# Swaps in a minibinder against a bacterial DNA-binding response regulator

The target is a bacterial DNA-binding response regulator.

Target sequence: MRRQRMAGMKILIVDDEQPARKKLRAFLEKEKEVALILEAANGVEAARLISADQPDLVFLDIQMPGMNGFEMIEAVGVENMPAVIFVTAYDQYALAAFEVQAIDYLLKPFDQTRFKKSFQRAVTLTQAKPENTALLQRLLAEIGAEKTFLQRLMVNAGSRFFFIKTSEILYLSAEEKYVNLHTEKGAYLMRETMTGLEARLDPSKFVRIHRSYLVNVDFIKELLPESHGDYLARLKNGVELPVSRRYRERLMGGK

Starting binder, 64 residues: SEYEIKNADDLRALLRIVLQDFKREDVRRQFREFIASVPEELTEDYHFEVAYTVNLEWYFFLGQ

The predicted pose of the binder on its target:
Amino acid sequence: MRRQRMAGMKILIVDDEQPARKKLRAFLEKEKEVALILEAANGVEAARLISADQPDLVFLDIQMPGMNGFEMIEAVGVENMPAVIFVTAYDQYALAAFEVQAIDYLLKPFDQTRFKKSFQRAVTLTQAKPENTALLQRLLAEIGAEKTFLQRLMVNAGSRFFFIKTSEILYLSAEEKYVNLHTEKGAYLMRETMTGLEARLDPSKFVRIHRSYLVNVDFIKELLPESHGDYLARLKNGVELPVSRRYRERLMGGK
Amino acid sequence: SEYEIKNADDLRALLRIVLQDFKREDVRRQFREFIASVPEELTEDYHFEVAYTVNLEWYFFLGQ
Repeated sequence: MRRQRMAGMKILIVDDEQPARKKLRAFLEKEKEVALILEAANGVEAARLISADQPDLVFLDIQMPGMNGFEMIEAVGVENMPAVIFVTAYDQYALAAFEVQAIDYLLKPFDQTRFKKSFQRAVTLTQAKPENTALLQRLLAEIGAEKTFLQRLMVNAGSRFFFIKTSEILYLSAEEKYVNLHTEKGAYLMRETMTGLEARLDPSKFVRIHRSYLVNVDFIKELLPESHGDYLARLKNGVELPVSRRYRERLMGGK
Repeated sequence: SEYEIKNADDLRALLRIVLQDFKREDVRRQFREFIASVPEELTEDYHFEVAYTVNLEWYFFLGQ
């Protein structure tokens, strides 16, 4: 009984965004060829899991903060990589690989039909590890290091959409499955994680001060000491946010 | 400003506004393909997915 469950494919999902991993896991759980699903939230963990668990197929988000997907491939070594499906909002970098290798990609956002096509193709091909070191190396060279931060956000409330400049945000608060973006004009919900938004916001402007709060330092009026090394951040609009001892250094350490 | 999305054409029109934020022609070409991929039948889940994708994947390419 347990042997049959272990006979299928081991899949690794690499994406720093929990909602993206959850969506892909949900699609994969519907597929009978899947025996095990592993997840990594960053390139370092992904490289470790590839070495230790030897997955048959990796769904790899290229654009991650810190060690991105291509840096992860370099760390593992192109010749040591299992089969890869690239998951990206931007398909320019995938075209060269597909023309030569019949390796697929998933353009975000994707539906179940596009996922199933890509997955079934990968199932067919997982027995053969293509020798394409030169193409992956060429793709890595084309990607180059690019580091930009969000300047503007598109948010929705049902069927209504709004644009918000990141410079207008005073702070972000975690609210279960959502992050609440607080501006002087109002608060707006995004279905996203604090970690995901933190990684894409300018760290010289947005500092994590608590597990539940990310603050724009331009809107801090003063820091008020509390007992036992804690602080309160008083914002220019009068809001007071806790600065926990664990996060104090991030605010002070940036000087 | 506020944009009410009643159908796929409304969403495509909104995304064409987003398109103007991109300066690189290769990024703009790829984003036009994304606009073309919008399904005719929209769900609430798709609205969140579009917002997520635009913010965390496409705006990443802005040289702002």

Nothing here is measured: all structures and outcomes are computed predictions.

## Design 1

For p.Glu2Gln + p.Leu14Pro + p.Tyr52Glu + p.Asn55Ser, predicted binding goes down, and the starting binder remains the running best. The variant has no dependable pose.

In the starting binder, Glu2 forms a salt bridge with target Arg160, and Leu14 in helix 1 packs against target Met154, Phe161 and Phe163. In helix 3, Tyr52 rests on target Glu192, and Asn55 hydrogen-bonds to the target's Met154 backbone. Removing a charge pair, putting proline in a helix, facing acid with acid and shortening a hydrogen-bonding residue could each contribute.

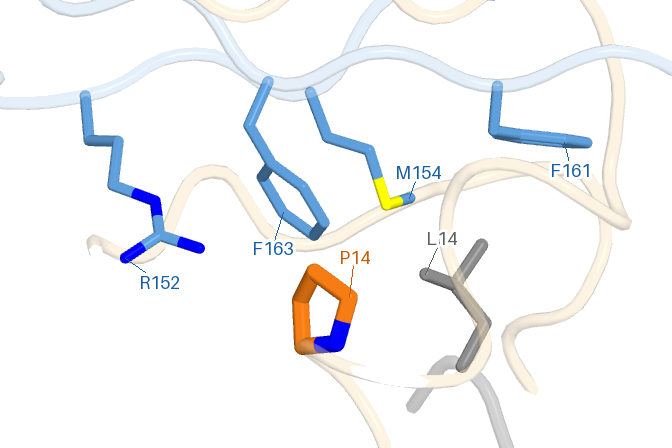
p.Leu14Pro overlaid on the earlier pose near target Met154, Phe161 and Phe163, with the old side chain gray, the new one orange and target residues blue. Only one of the repeated predictions is pictured each time, with dashes for its possible hydrogen bonds; some don't hold up in repeat predictions, and the text doesn't count them.

## Design 2

With p.Phe48Lys, the binder is predicted to bind less readily, and the swap is dropped. Phe48, in helix 3, lies against target Tyr178 and Arg191. Lysine gives up the aromatic face and would bring a positive charge near the arginine, which may be why no reliable pose emerges.

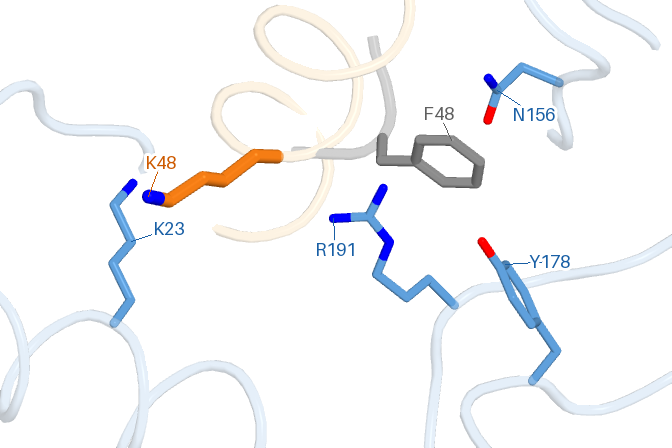
p.Phe48Lys overlaid on the earlier pose, with target Asn156, Tyr178 and Arg191.

## Design 3

Once p.Glu4Asn + p.Leu14Asn + p.Leu56Phe + p.Tyr59Ser is in the sequence, expected affinity is lower, so none of these swaps is kept.

Glu4, on the binder's strand, hydrogen-bonds to target Ser159 and pairs with Arg160. In helix 3, Leu56 contacts target Glu192 and Arg200, while Tyr59 only grazes the target. The variant's placement is uncertain. A polar asparagine at position 14, facing the hydrophobic patch, is a plausible cause, but it is not tested alone.

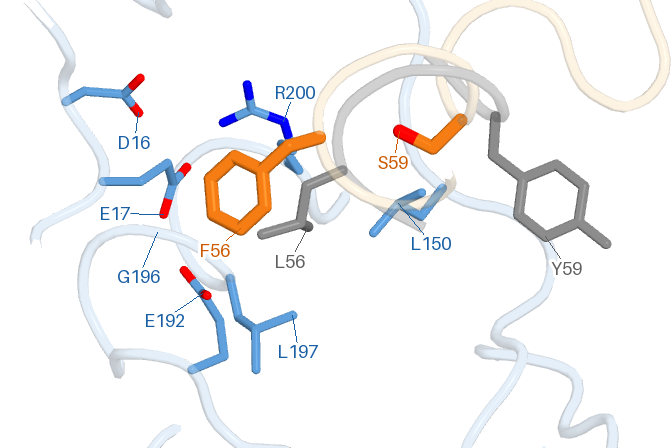
p.Leu56Phe + p.Tyr59Ser overlaid on the earlier pose, with target Leu150, Glu192 and Arg200.

## Design 4

When you put p.Tyr52Asp into the binder, predicted affinity falls, and the running best stands. The tyrosine ring sits against target Glu192, and the variant finds no clear pose. Aspartate probably loses packing and repels the glutamate, a reading that also fits Glu52 in design 1.

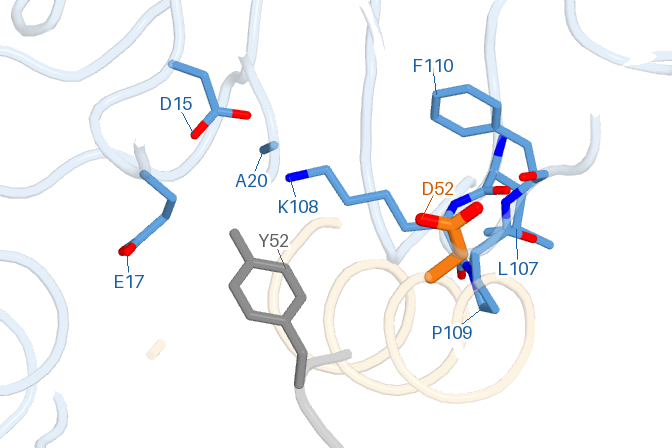
p.Tyr52Asp overlaid on the earlier pose, with target residues including Asp15, Glu17 and Phe110.

## Design 5

With p.Leu11Met, the binder holds the target more firmly in the model, and this becomes the running best.

Leu11, in helix 1, has no consistent target contact, whereas Met11 reaches target Phe161. Methionine's longer, flexible side chain suits an aromatic neighbor and likely extends the hydrophobic interface. The pose also shifts, separating binder Tyr52 from target Glu192 and binder Asn55 from target Met190, so those two contacts appear dispensable.

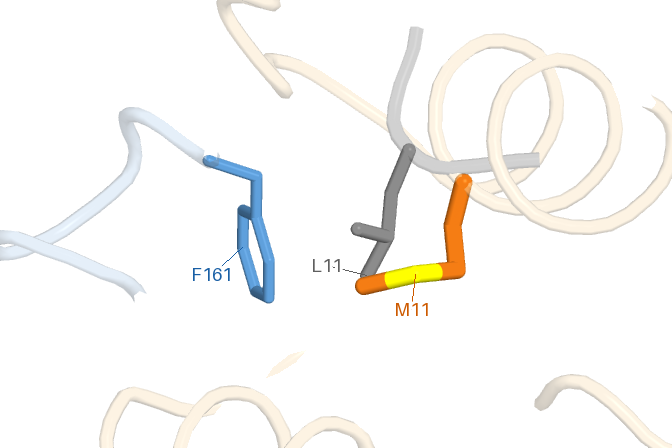
p.Leu11Met beside target Phe161.

## Design 6

The p.Phe61Ser variant is predicted to bind far less tightly than the running best and is discarded. Phe61, late in helix 3, makes no lasting target contact at this stage, so contacts do not explain why the pose becomes unreliable. The ring may support the binder's own fold.

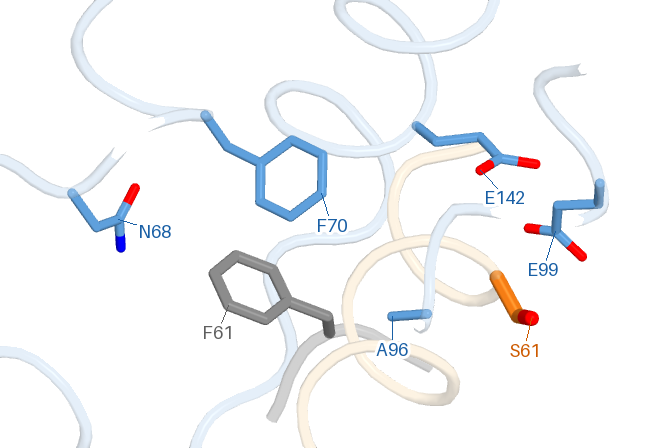
p.Phe61Ser overlaid on the earlier pose, with target Asn68, Phe70 and Ala96.

## Design 7

For p.Arg24Glu + p.Glu33Pro + p.Glu57Gly + p.Phe61Tyr, predicted binding drops steeply, and the set is left behind.

None of the four original residues touches the target consistently, yet the variant cannot be placed with confidence. Proline in helix 2 and glycine in helix 3 could destabilize the binder, though the charge reversal in the loop and the added hydroxyl cannot be ruled out.

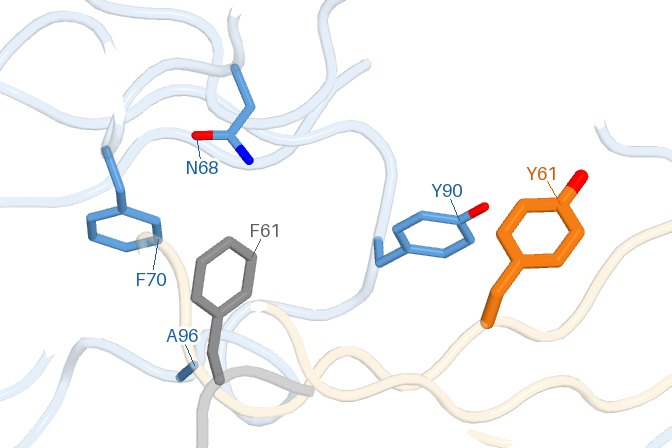
p.Phe61Tyr overlaid on the earlier pose, with target Asn68, Phe70 and Tyr90.

## Design 8

Carrying p.Glu2Leu + p.Asn55Tyr + p.Trp58Met, the binder is expected to bind much less readily. The running best is unchanged.

Glu2 contacts target Phe162 and pairs with Arg160, a salt bridge leucine cannot make. Asn55 fits against target Leu153 and Met154 and bonds to the latter's backbone, where tyrosine may be too bulky. Trp58, in helix 3, has no regular target contact. With three swaps and no trustworthy pose, the cause stays open.

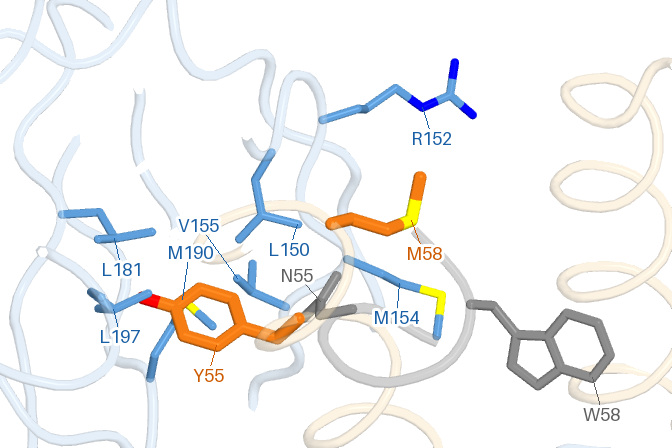
p.Asn55Tyr + p.Trp58Met overlaid on the earlier pose, with target Arg152, Met154 and Met190.

## Design 9

Once p.Asp21Asn + p.Arg24Leu + p.Ala51Gln is in place, computed affinity is far lower, and these swaps go no further.

Asp21, in helix 1, forms a salt bridge with target Arg152 that neutral asparagine cannot keep. Ala51, in helix 3, just brushes target Met154, Asn156 and Phe161, perhaps leaving too little room for glutamine. Arg24 has no stable target contact. The pose is undetermined, and the effects cannot be separated.

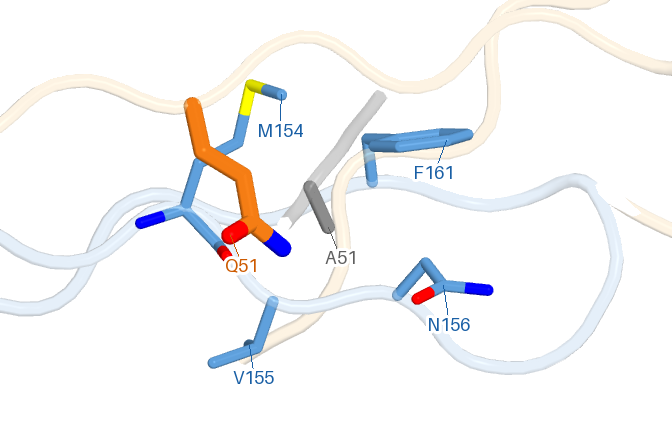
p.Ala51Gln overlaid on the earlier pose, with target Met154, Asn156 and Phe161.

## Design 10

When you put p.Glu33Gln into the binder, predicted affinity stays about the same, and the swap is not carried forward. The pose shifts, but neither residue at this helix 2 position keeps in contact with the target. The negative charge here seems to matter little.

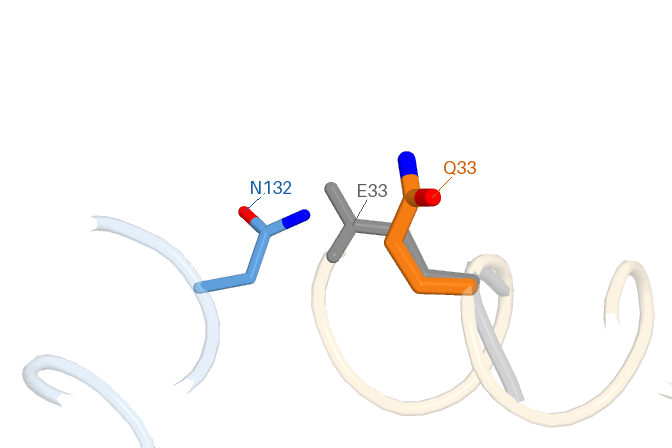
p.Glu33Gln, with the old binder overlaid on the new pose, and target Asn132.

## Design 11

With p.Glu4Asp + p.Gln30Leu + p.Leu56Ala + p.Gly63Met, the modelled binder holds the target far less firmly, so design 5 remains the running best.

Glu4 hydrogen-bonds to target Ser159, and Leu56 leans on target Arg200. Shortening either could put its partner out of reach. Gln30 in helix 2 and Gly63 in the tail have no persistent contacts. No convincing pose emerges, and no single swap can be blamed.

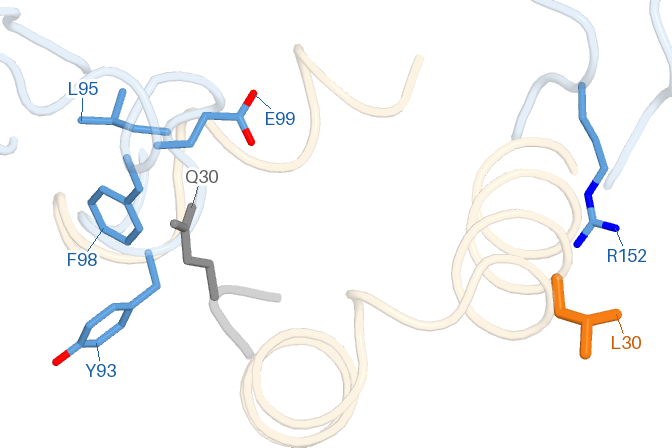
p.Gln30Leu overlaid on the earlier pose, with target Tyr93, Leu95 and Phe98.

## Design 12

The p.Phe60Ala variant is expected to bind much less tightly than the running best and is set aside. Phe60, in helix 3, nestles against target Thr148 and Arg200. A methyl group cannot cover the same surface, and that lost packing probably explains why the variant has no well-defined pose.

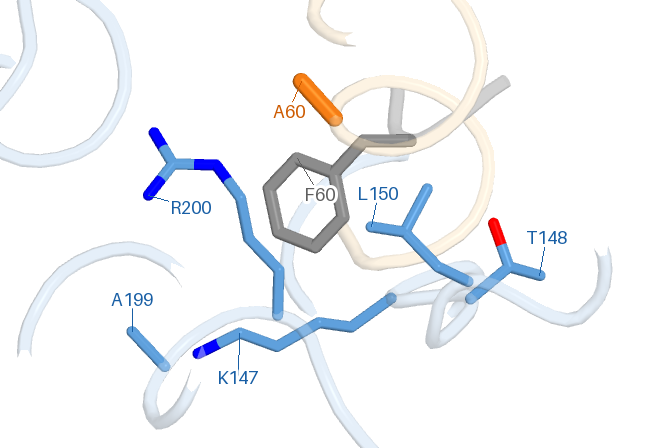
p.Phe60Ala overlaid on the earlier pose, with target Lys147, Thr148 and Arg200.

## Design 13

For p.Ser1Pro + p.Leu14Met + p.His47Asn, predicted binding rises sharply, making this the running best.

Ser1 only skims the target, whereas Pro1 packs against target Phe163 and forms a backbone hydrogen bond with it. Met14 keeps leucine's three hydrophobic partners. Asn47, in helix 3, retains histidine's hydrogen bond to the target's Gly158 backbone and its contact with Phe161, but no longer presses on Ser159.

The pose shifts. Binder Val50, Ala51 and Tyr52 gain packing against target Phe161, Met154 and Val44, respectively, while binder Glu2 and Phe48 lose packing against target Arg160 and Asn156. The smaller residue at 47 may let helix 3 settle closer, although no swap is isolated.

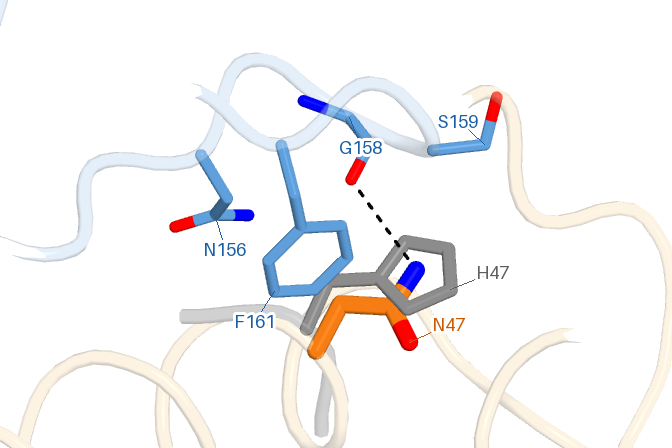
p.His47Asn, with the old binder overlaid on the new pose, and target Gly158, Ser159 and Phe161.

## Design 14

With p.Pro1Ser + p.Met14Leu + p.Glu57Tyr + p.Gly63Asp, the binder is predicted to bind more readily and takes over as the running best.

Two swaps restore starting residues. Ser1 keeps the backbone bond to target Phe163, though not proline's packing, and Leu14 covers the same patch as methionine. Neither Pro1 nor Met14 therefore seems essential. In helix 3, Glu57 only grazes target Val44, Gly66 and Met67, whereas Tyr57 packs against Val44, a suitable nonpolar partner for its ring. Asp63 lightly touches target Thr148, where glycine had no steady contact.

Elsewhere, binder Asp26 gains a hydrogen bond to the target's Gly66 backbone, Asp45 pairs with target Arg191, and Phe48 regains target Asn156. Binder Val18 leaves target Phe163, and Tyr52 loses its Val44 contact and a bond to the target's Arg48 backbone. The gain belongs to the set as a whole.

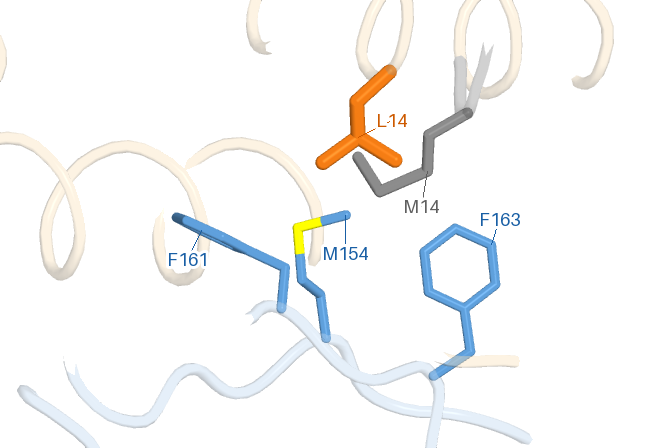
p.Met14Leu beside target Met154, Phe161 and Phe163.

## Design 15

Once p.Ala51Asn is in the sequence, predicted affinity is much lower, and the swap is rejected. Ala51 now sits directly against target Met154, and the variant has no credible pose. A larger, polar side chain probably crowds this nonpolar contact, as glutamine may have in design 9.

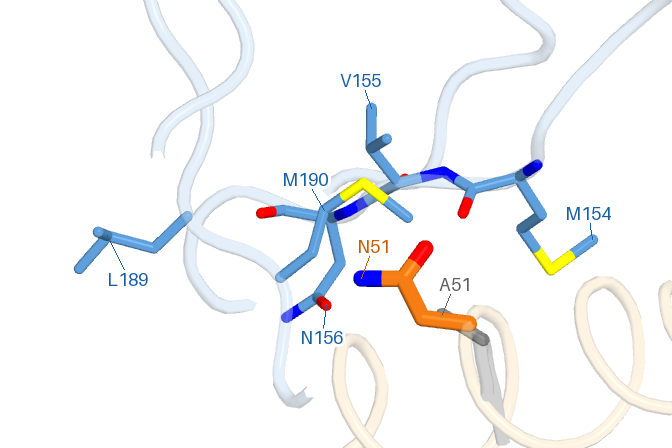
p.Ala51Asn overlaid on the earlier pose, with target Met154, Val155 and Asn156.

## Design 16

When you put p.Glu49Phe into the binder, computed affinity falls a long way, and the swap is not kept. Glu49, in helix 3, lies along target Arg48 and forms a salt bridge with it. Phenylalanine cannot pair with that charge, a likely reason the pose becomes uncertain.

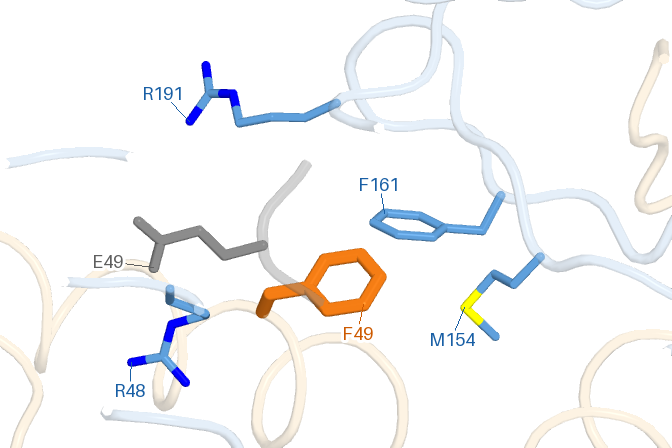
p.Glu49Phe overlaid on the earlier pose, with target Arg48 and Arg191.

## Overall best design

Design 14 is the overall best, carrying p.Leu11Met + p.His47Asn + p.Glu57Tyr + p.Gly63Asp relative to the start. Its interface is modelled with confidence, and its predicted binding is far stronger than the starting binder's.

Final sequence: SEYEIKNADDMRALLRIVLQDFKREDVRRQFREFIASVPEELTEDYNFEVAYTVNLYWYFFLDQ

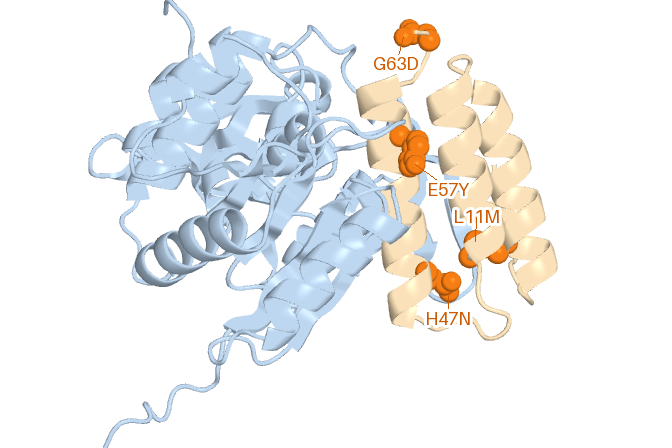
The final complex, with the target pale blue, the binder pale orange and side chains that differ from the start as orange spheres.

## What this target wants from a binder

The predictions favor a binder whose residues 1, 3 and 5 pair backbone to backbone with target Phe163, Phe161 and Ser159. Hydrophobic side chains cover the patch formed by target Met154, Phe161 and Phe163: methionine at binder position 11, leucine or methionine at 14, valines at 50 and 54, a small alanine at 51 and tryptophan at 58. Binder Asn47 and Asn55 add hydrogen bonds to the target's backbone.

Along helix 3, the models favor aromatic rings at 48, 52, 60 and 61, where single swaps to nonaromatic residues all weaken predicted binding. Tyr57 fits too, though it is never tested alone. Binder acids at 2, 21, 45 and 49 meet target Arg160, Arg152, Arg191 and Arg48, respectively, with the most direct evidence at 49.

The predictions argue against lysine at 48, an acid at 52, a larger polar residue at 51 and loss of the acid at 49. Proline or glycine within the helices also looks risky, although that evidence comes only from combined swaps.